# Editing a nanobody against a pentapeptide repeat protein

The target is a pentapeptide repeat-containing protein from Erwiniaceae.

Target sequence: MTQSLLDITLRDHKCWLRTQGKQGKRADFSFMKLEGASLCHADLRGAVLIGADLNDTDFSGADLRGAILTFASLKNACFADADLRQSNLQGANMTHAYLATALLDGADMKGMRTEGAKLPGKVVKREVCITVIGITLSKR

Starting nanobody, numbered sequentially: QVQLVESGGGLVRTGGSLRLSCAASGSISRNYIAKWYRQAPGLQREWIATIMRKGKASYASSVEGRFTGSRENEETVYLYLNNLEPEDTAVYYCEVIDRDEAETYWGQGTQVTVSS

This is the structural model for those sequences.
Amino acid sequence: MTQSLLDITLRDHKCWLRTQGKQGKRADFSFMKLEGASLCHADLRGAVLIGADLNDTDFSGADLRGAILTFASLKNACFADADLRQSNLQGANMTHAYLATALLDGADMKGMRTEGAKLPGKVVKREVCITVIGITLSKR
Amino acid sequence: QVQLVESGGGLVRTGGSLRLSCAASGSISRNYIAKWYRQAPGLQREWIATIMRKGKASYASSVEGRFTGSRENEETVYLYLNNLEPEDTAVYYCEVIDRDEAETYWGQGTQVTVSS
């Protein structure tokens, strides 16, 4: 699926949300191949993504409240600042996914695979950061 | 702490091209995502590109086919802006998500101005 087709589907879904189902079409990506897609900042509330291939997908800032991601493959996906509250993540493969800043309250995570994933932690006091001049890259 | 520095902005005529770069002032792991945003005066910040690991990139439909994002040697992220139009005038920002360190960095932006 191209990014342009994805944008059209999301536009229809937004209409569906805004009109409480009277117009537009609920997004349904079940079993679709969406590897490497960008869904950042998308309004995906209540979207259906059952069994979708979403590996390497950018969900940064997406609103996924109530979304159905049951058995989706989400390896290496990025959920930075995404809202996954009340979502269904049963059996989802989150191997190496980035969830550290995601909201997960009320999400159903039974059977979710999390090897290498960065999960949300407890609230921690931040230290004051200082600017460092210089560039060093780590290969690991 | 790592700081991102965008560069390569400037004034260009319609139809022109620019190359923006985003470099880190410190160590960033290879397991990062780079993203580009822009903000025109009086408008909300707009996502324009995501460069995932291994050079996988996706683009907003407003720039698809004209802009190309790339990662080079894990040190610098580029955004190539081609066939620029006055509507592309904005401050361009990069964001880097270091997935191993669980850190997110933003640059201060670089101005792109496209004249008629």
């Amino acid at each position: 699926m191209t990014q342009s087709l994805l944008d059209i589907t999301l536009r229809d879904h937004k209409c569906w949300l805004r009109t409480q189902g009277k117009q537009g079409k609920r997004a349904d990506f079940s079993f679709m191949k969406l590897e490497g897609a960008s869904l950042c900042h998308a309004d995906l509330r209540g979207a259906v993504l059952i069994g979708a291939d979403l590996n390497d997908t950018d969900f940064s800032g997406a609103d996924l409240r109530g979304a159905i991601l049951t058995f989706a493959s989400l390896k290496n996906a990025c959920f930075a600042d995404a809202d996954l509250r009340q979502s269904n993540l049963q059996g989802a493969n989150m191997t190496h996914a980035y969830l550290a800043t995601a909201l997960l309250d009320g999400a159903d995570m039974k059977g979710m695979r999390t090897e290498g994933a960065k999960l949300p932690g407890k609230v921690v006091k931040r230290e004051v950061c200082i600017t460092v001049i210089g560039i060093t890259l780590s290969k690991r | 702490q790592v700081q991102l520095v965008e560069s390569g902005g400037g004034l260009v005529r319609t139809g022109g091209s620019l190359r923006l770069s985003c470099a880190a002032s410190g160590s960033i792991s290879r397991n990062y995502i780079a993203k580009w945003y822009r903000q025109a005066p009086g408008l909300q910040r707009e996502w324009i590109a995501t460069i995932m690991r291994k050079g996988k990139a996706s683009y907003a439909s407003s720039v698809e086919g004209r802009f190309t994002g790339s990662r080079e040697n894990e040190e610098t992220v580029y955004l190539y802006l081609n066939n620029l139009e006055p509507e592309d005038t904005a401050v361009y920002y990069c964001e880097v998500i270091d997935r191993d360190e669980a850190e997110t960095y933003w640059g201060q932006g670089t101005q792109v101005t496209v004249s008629s």

All structures and binding outcomes here are computed predictions, with no experiment behind them.

## Candidate 1: S29L+D100L

Q: The binder's Ser29 (CDR1) grazes target Arg140, and its Asp100 (CDR3) makes a backbone hydrogen bond to target Lys118. Does S29L+D100L weaken or strengthen predicted binding?

A: It weakens it. No reliable pose emerges, and neither leucine can be blamed individually.

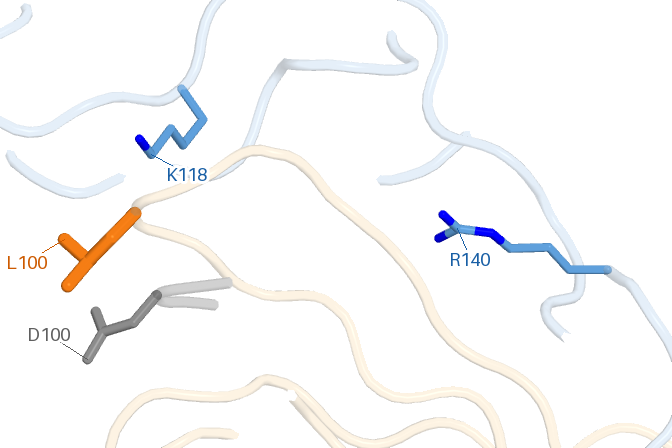
D100L near target Lys118 and Arg140, with the old side chain gray, the new one orange and target residues blue. Here and below, any dashes link polar atoms that lie close in one sampled model; the text goes by what most predictions agree on, which may be fewer bonds.

## Candidate 2: R53Y

Q: Arg53 in CDR2 forms a salt bridge with target Asp56. Is R53Y an improvement?

A: No, a predicted regression. The binder's placement becomes uncertain, plausibly because neutral tyrosine cannot replace the charge pair.

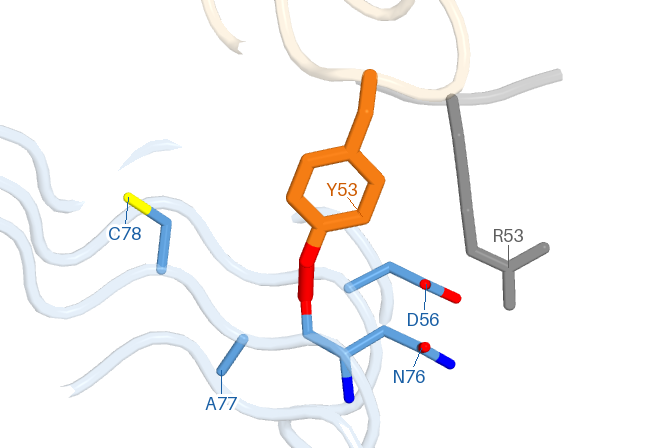
R53Y near target Asp56, Asn76 and Cys78.

## Candidate 3: I97Y

Q: Ile97 in CDR3 rests against target Tyr98. What happens to binding with I97Y?

A: It likely goes down, and the model finds no convincing pose. An aromatic ring may be too bulky here.

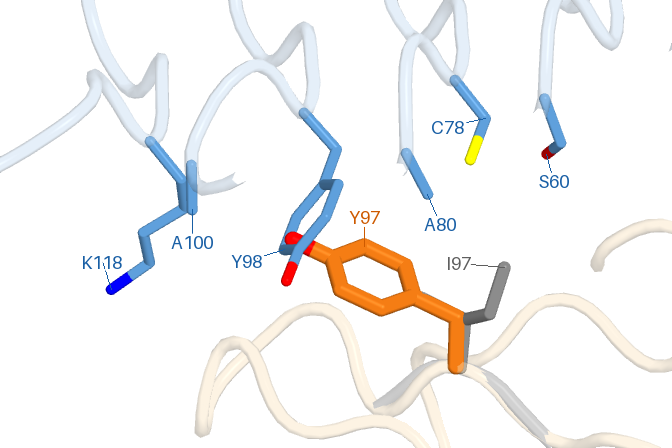
I97Y laid onto the earlier pose, near target Cys78, Ala80 and Tyr98.

## Candidate 4: S58T

Q: Ser58 in CDR2 brushes target Gly36 and Ser38. Is S58T deleterious to binding?

A: Yes, it is predicted to be, leaving no dependable pose. Such faint contacts do not explain the cost of an added methyl group.

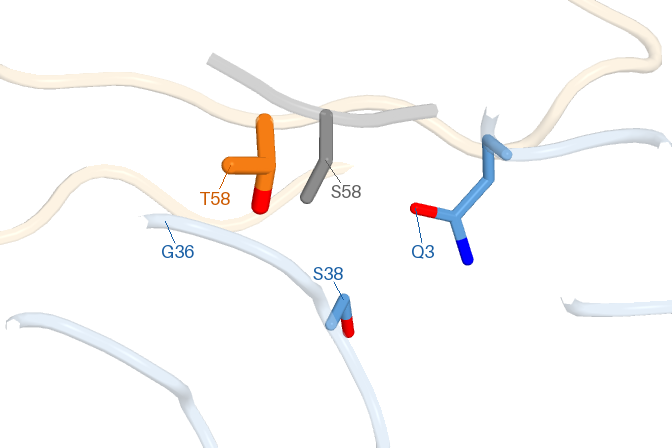
S58T near target Gln3, Gly36 and Ser38.

## Candidate 5: I97V

Q: I97V shortens the binder side chain lying against target Tyr98. Does it weaken or strengthen binding?

A: Predicted binding weakens, and the pose is uncertain. With both tyrosine and valine faring worse, this position seems to suit isoleucine's size and shape.

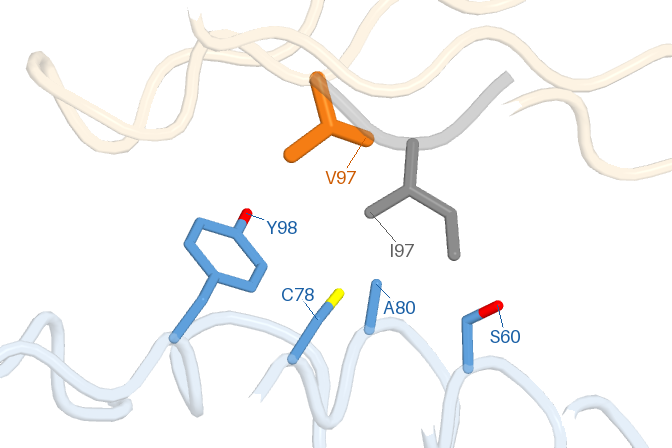
I97V near target Cys78, Ala80 and Tyr98.

## Candidate 6: R30P

Q: Arg30 in CDR1 only skims target Lys139 and Arg140. Does R30P improve binding?

A: No, the model shows a regression, with no clear placement. Proline may restrict the loop's backbone unfavorably.

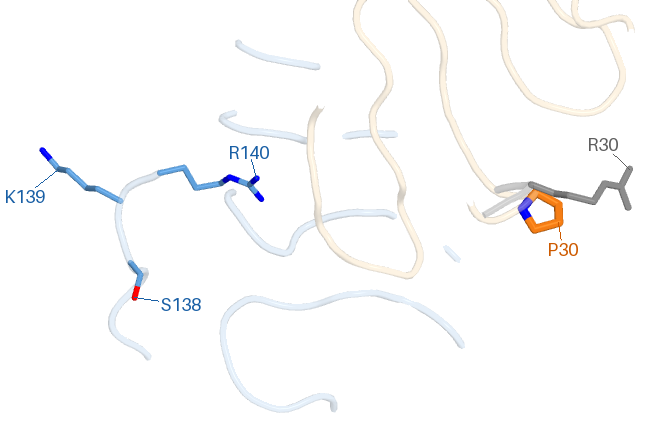
R30P near target Ser138, Lys139 and Arg140.

## Candidate 7: Y59H+R99N

Q: Tyr59 in CDR2 grazes target Gln3. Arg99 in CDR3 hydrogen-bonds to the target's Asn76 backbone and leans on its Tyr98. What happens to binding with Y59H+R99N?

A: It is expected to fall, and no trustworthy pose emerges. Asparagine may be too short for arginine's contacts, though the histidine could also contribute.

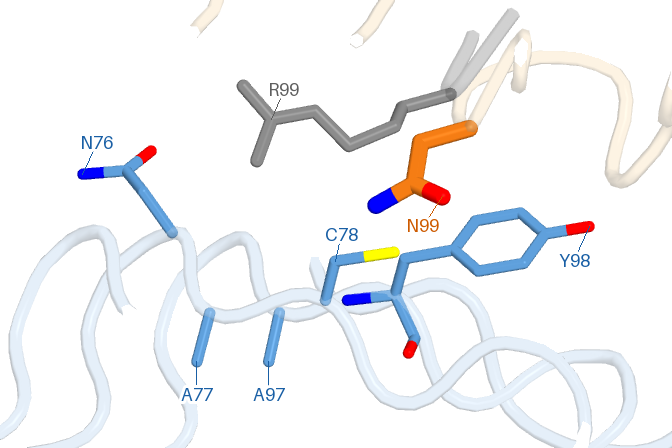
R99N laid onto the earlier pose, near target Asn76 and Tyr98.

## Candidate 8: R30L+K35R

Q: In CDR1, Arg30 lightly touches target Lys139 and Arg140, while Lys35 forms a salt bridge with target Asp58 and a hydrogen bond with target Ser60. Is R30L+K35R deleterious?

A: Yes, predicted binding suffers and the pose is unresolved. Arginine keeps the charge, but its broader tip may fit poorly; the leucine's share is unknown.

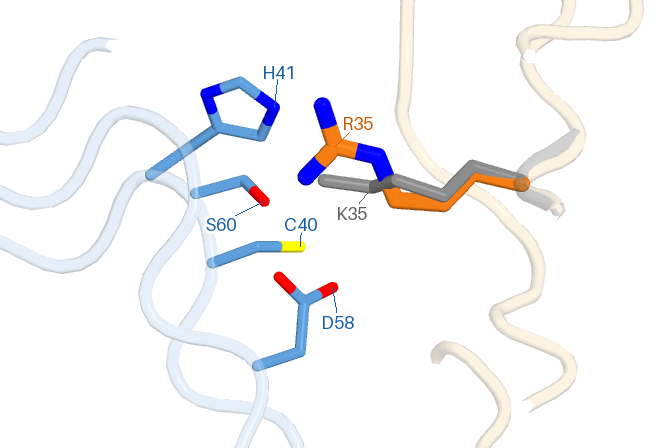
K35R laid onto the earlier pose, near target Asp58 and Ser60.

## Candidate 9: I33L+A102V

Q: Ile33 in CDR1 sits against target Cys78, and Ala102 in CDR3 scarcely reaches target Tyr98 and Ala100. Does I33L+A102V weaken or strengthen binding?

A: It greatly strengthens predicted binding, replacing the starting nanobody as the best design so far. The pose shifts: Leu33 still meets target Cys78, and Val102 packs against target Tyr98 and Ala100. Binder Met52 gains contact with target Thr57, and binder Arg99 hydrogen-bonds to the target's His96 backbone. Better hydrophobic fit is a likely reason, though neither edit is tested alone.

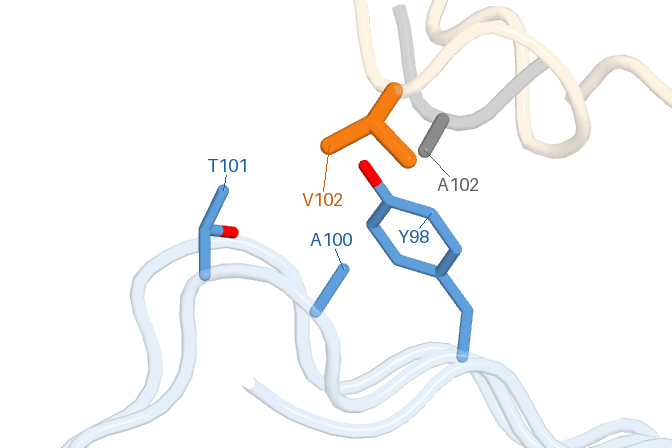
A102V near target Tyr98, Ala100 and Thr101.

## Candidate 10: R99M

Q: Binder Arg99 now hydrogen-bonds to the target backbone at Asn76 and His96 and lies against target Tyr98. Is R99M an improvement?

A: No, a predicted regression. Met99 packs against target Cys78 and Tyr98 but cannot make those hydrogen bonds. Binder Arg53 gains contact with target Asn76, while binder Lys56 loses its salt bridge to target Glu35. In this setting, the losses apparently outweigh the gains.

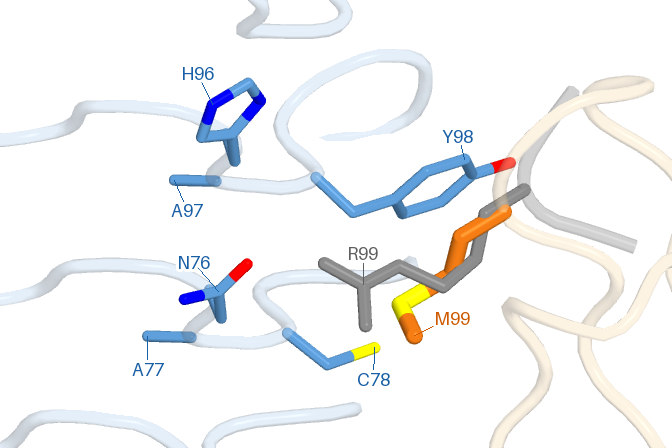
R99M near target Asn76, Cys78, His96 and Tyr98.

## Candidate 11: E101L

Q: Glu101 in CDR3 has no lasting contact with the target. What happens to binding with E101L?

A: Predicted binding stays about level, so the edit is not kept. The pose shifts, but leucine also finds no steady partner, which may explain the indifference.

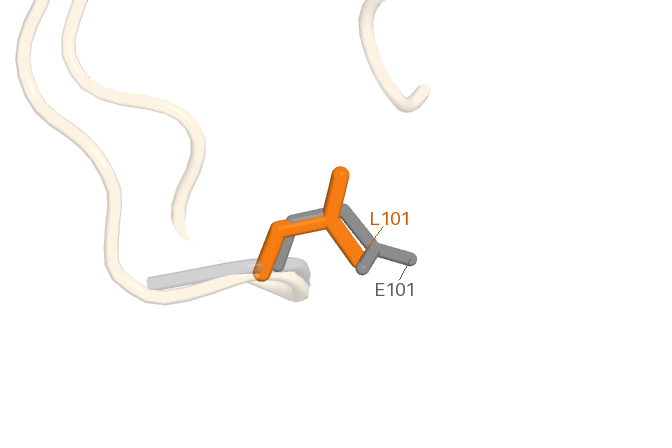
E101L with the old binder laid onto the new pose and no target residue close enough to draw.

## Candidate 12: M52N+E101L

Q: Met52 in CDR2 contacts target Asp56, Thr57, Asp58 and Cys78, while binder Glu101 has no steady partner. Is M52N+E101L deleterious?

A: No, it is predicted to be advantageous, and both edits carry forward. Asn52 only brushes target Gly36 and Asp56, and Leu101 stays unengaged. Binder Arg53 gains a hydrogen bond and packing with target Asn76, and the salt bridge to target Glu35 passes from binder Lys56 to Lys54. Since E101L alone is neutral, M52N probably drives the gain, perhaps because a smaller, polar residue lets CDR2 settle against this acidic patch.

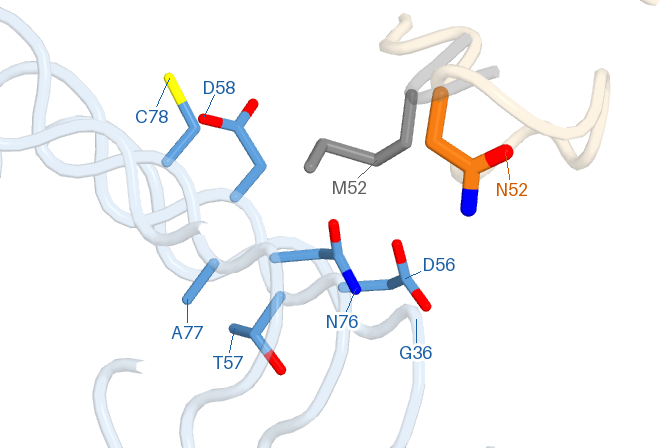
M52N near target Gly36, Asp56, Thr57, Asp58 and Cys78.

## Candidate 13: R99M

Q: In the best design so far, Arg99 hydrogen-bonds to the target backbone at Asn76 and His96 and rests on target Asn76 and Tyr98. Does R99M weaken or strengthen binding here?

A: It strengthens predicted binding and is kept. Met99 again meets target Cys78 and Tyr98, but now binder Ile97 gains packing with target Cys78, and binder Lys54 with target Asp56. The reversal from candidate 10 suggests that replacing binder Met52, which also touched target Cys78, leaves room for a better hydrophobic cluster.

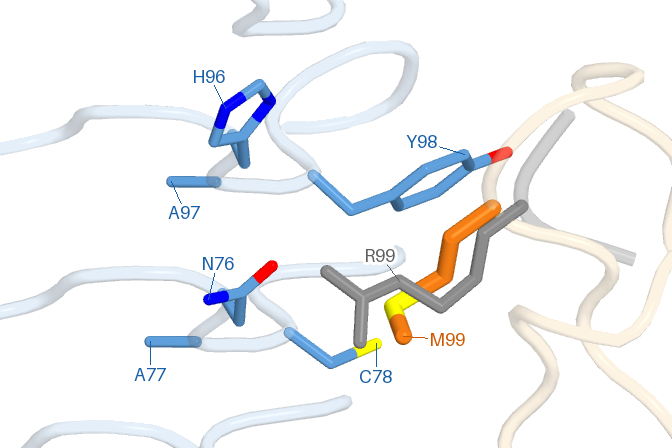
R99M near target Asn76, Cys78, His96 and Tyr98.

## Candidate 14: K35A+D98G

Q: Binder Lys35 touches target Cys40 while bonding with target Asp58 and Ser60. Asp98 in CDR3 grazes target Tyr98. Is K35A+D98G an improvement?

A: No, a large predicted regression, with no credible pose. Alanine cannot supply lysine's salt bridge or hydrogen bond, and glycine may loosen CDR3. Either could be responsible.

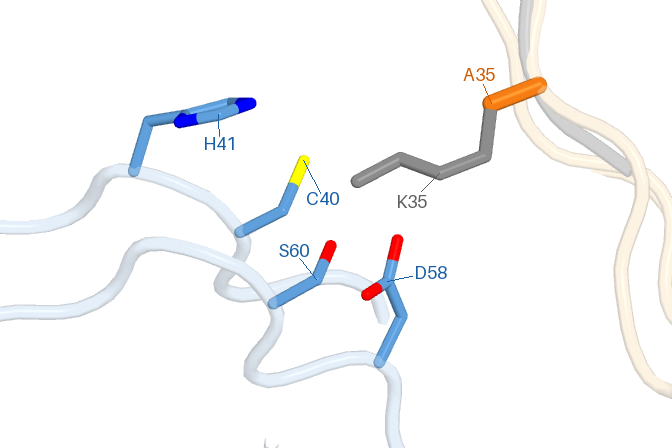
K35A laid onto the earlier pose, near target Cys40, Asp58 and Ser60.

## Candidate 15: T50N+K54N

Q: In CDR2, Thr50 hydrogen-bonds to and packs against target Asp58, and Lys54 forms salt bridges with target Glu35 and Asp56. What happens to binding with T50N+K54N?

A: It is expected to drop sharply. In a shifted pose, Asn50 touches target Cys40 and hydrogen-bonds to target Asp58 and Ser60, but Asn54 has no steady partner. Binder Leu33 loses target Asp58 and Cys78, and binder Lys35 trades target Cys40 for His41. The new hydrogen bonds seem unable to repay the lost salt bridges and packing.

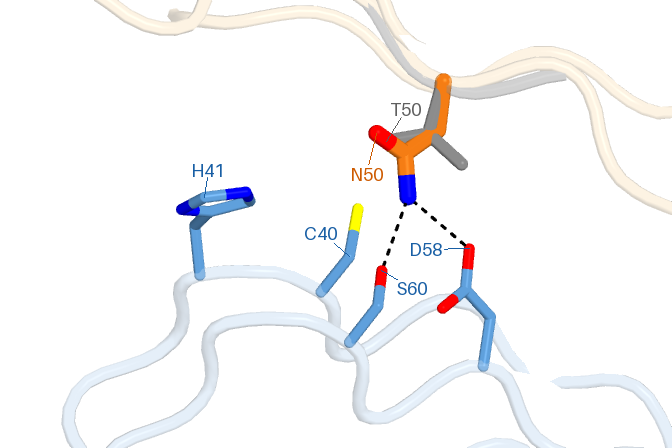
T50N with the old binder laid onto the new pose, near target Cys40, Asp58 and Ser60.

## Candidate 16: L101R+V102A

Q: In CDR3, Leu101 makes no stable contact, while Val102 lies against target Tyr98 and Lys118. Is L101R+V102A deleterious?

A: Yes, modelled binding declines. Arg101 remains unengaged, and Ala102 hardly reaches target Tyr98 and Ala100. Lost valine packing is the likelier cause, although the added charge may matter too.

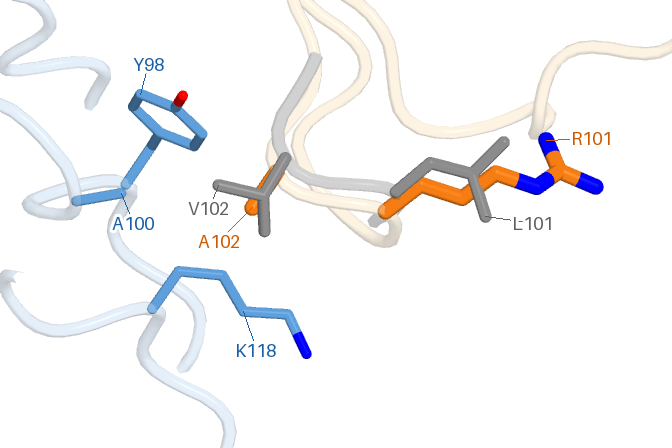
L101R+V102A near target Tyr98, Ala100 and Lys118.

## Candidate 17: L33N+E103D

Q: Leu33 in CDR1 nestles against target Asp58 and Cys78, and Glu103 in CDR3 skims target Tyr98. Does L33N+E103D weaken or strengthen binding?

A: It greatly weakens predicted binding. Asn33 only grazes leucine's former partners, and Asp103 brushes target Tyr98 and Arg140. Losing hydrophobic packing at binder position 33 probably matters most, though the edits are not separated.

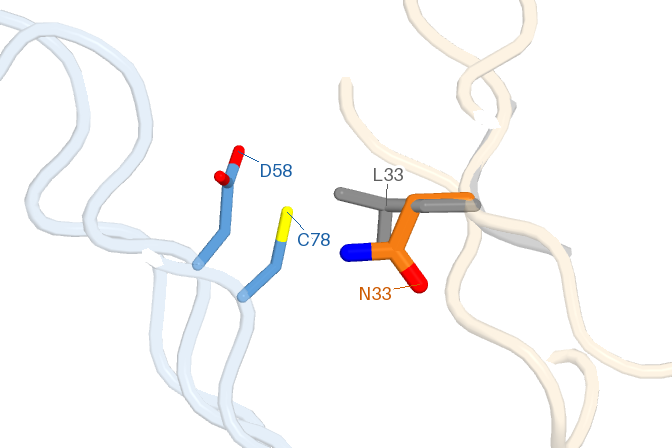
L33N near target Asp58 and Cys78.

## The final design: I33L+M52N+R99M+E101L+A102V

Candidate 13 is the best overall, with a confidently modelled interface and far better predicted binding than the start.

Final sequence: QVQLVESGGGLVRTGGSLRLSCAASGSISRNYLAKWYRQAPGLQREWIATINRKGKASYASSVEGRFTGSRENEETVYLYLNNLEPEDTAVYYCEVIDMDLVETYWGQGTQVTVSS

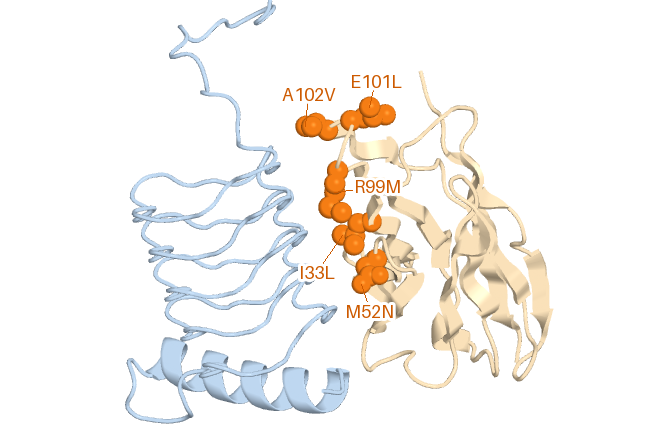
The whole final complex, target pale blue and binder pale orange, with side chains that differ from the start as orange spheres.

## What this target wants from a binder

The predictions favor well-fitted hydrophobic side chains around target Cys78 and Tyr98, supplied by binder Leu33, Ile97, Met99 and Val102. Methionine at 99 helps only in the design carrying Asn52 and Leu101, probably because of the smaller residue at 52.

They also favor positive charges facing the target's acidic residues: binder Lys35 at target Asp58, binder Arg53 at target Asp56, and binder Lys54 at target Glu35 and Asp56. Binder Thr50 adds a hydrogen bond to target Asp58. In the unedited framework, Tyr37 and Ser61 hydrogen-bond to target His41 and Asp7 respectively, and Trp47 covers the area around target Ser38 and Cys40.

On the binder, the predictions discourage resizing Ile97, replacing Arg53 with tyrosine, and introducing Pro30 or Thr58. Paired edits also suggest avoiding the loss of Lys35 or Lys54, a polar residue at 33, or a smaller one at 102.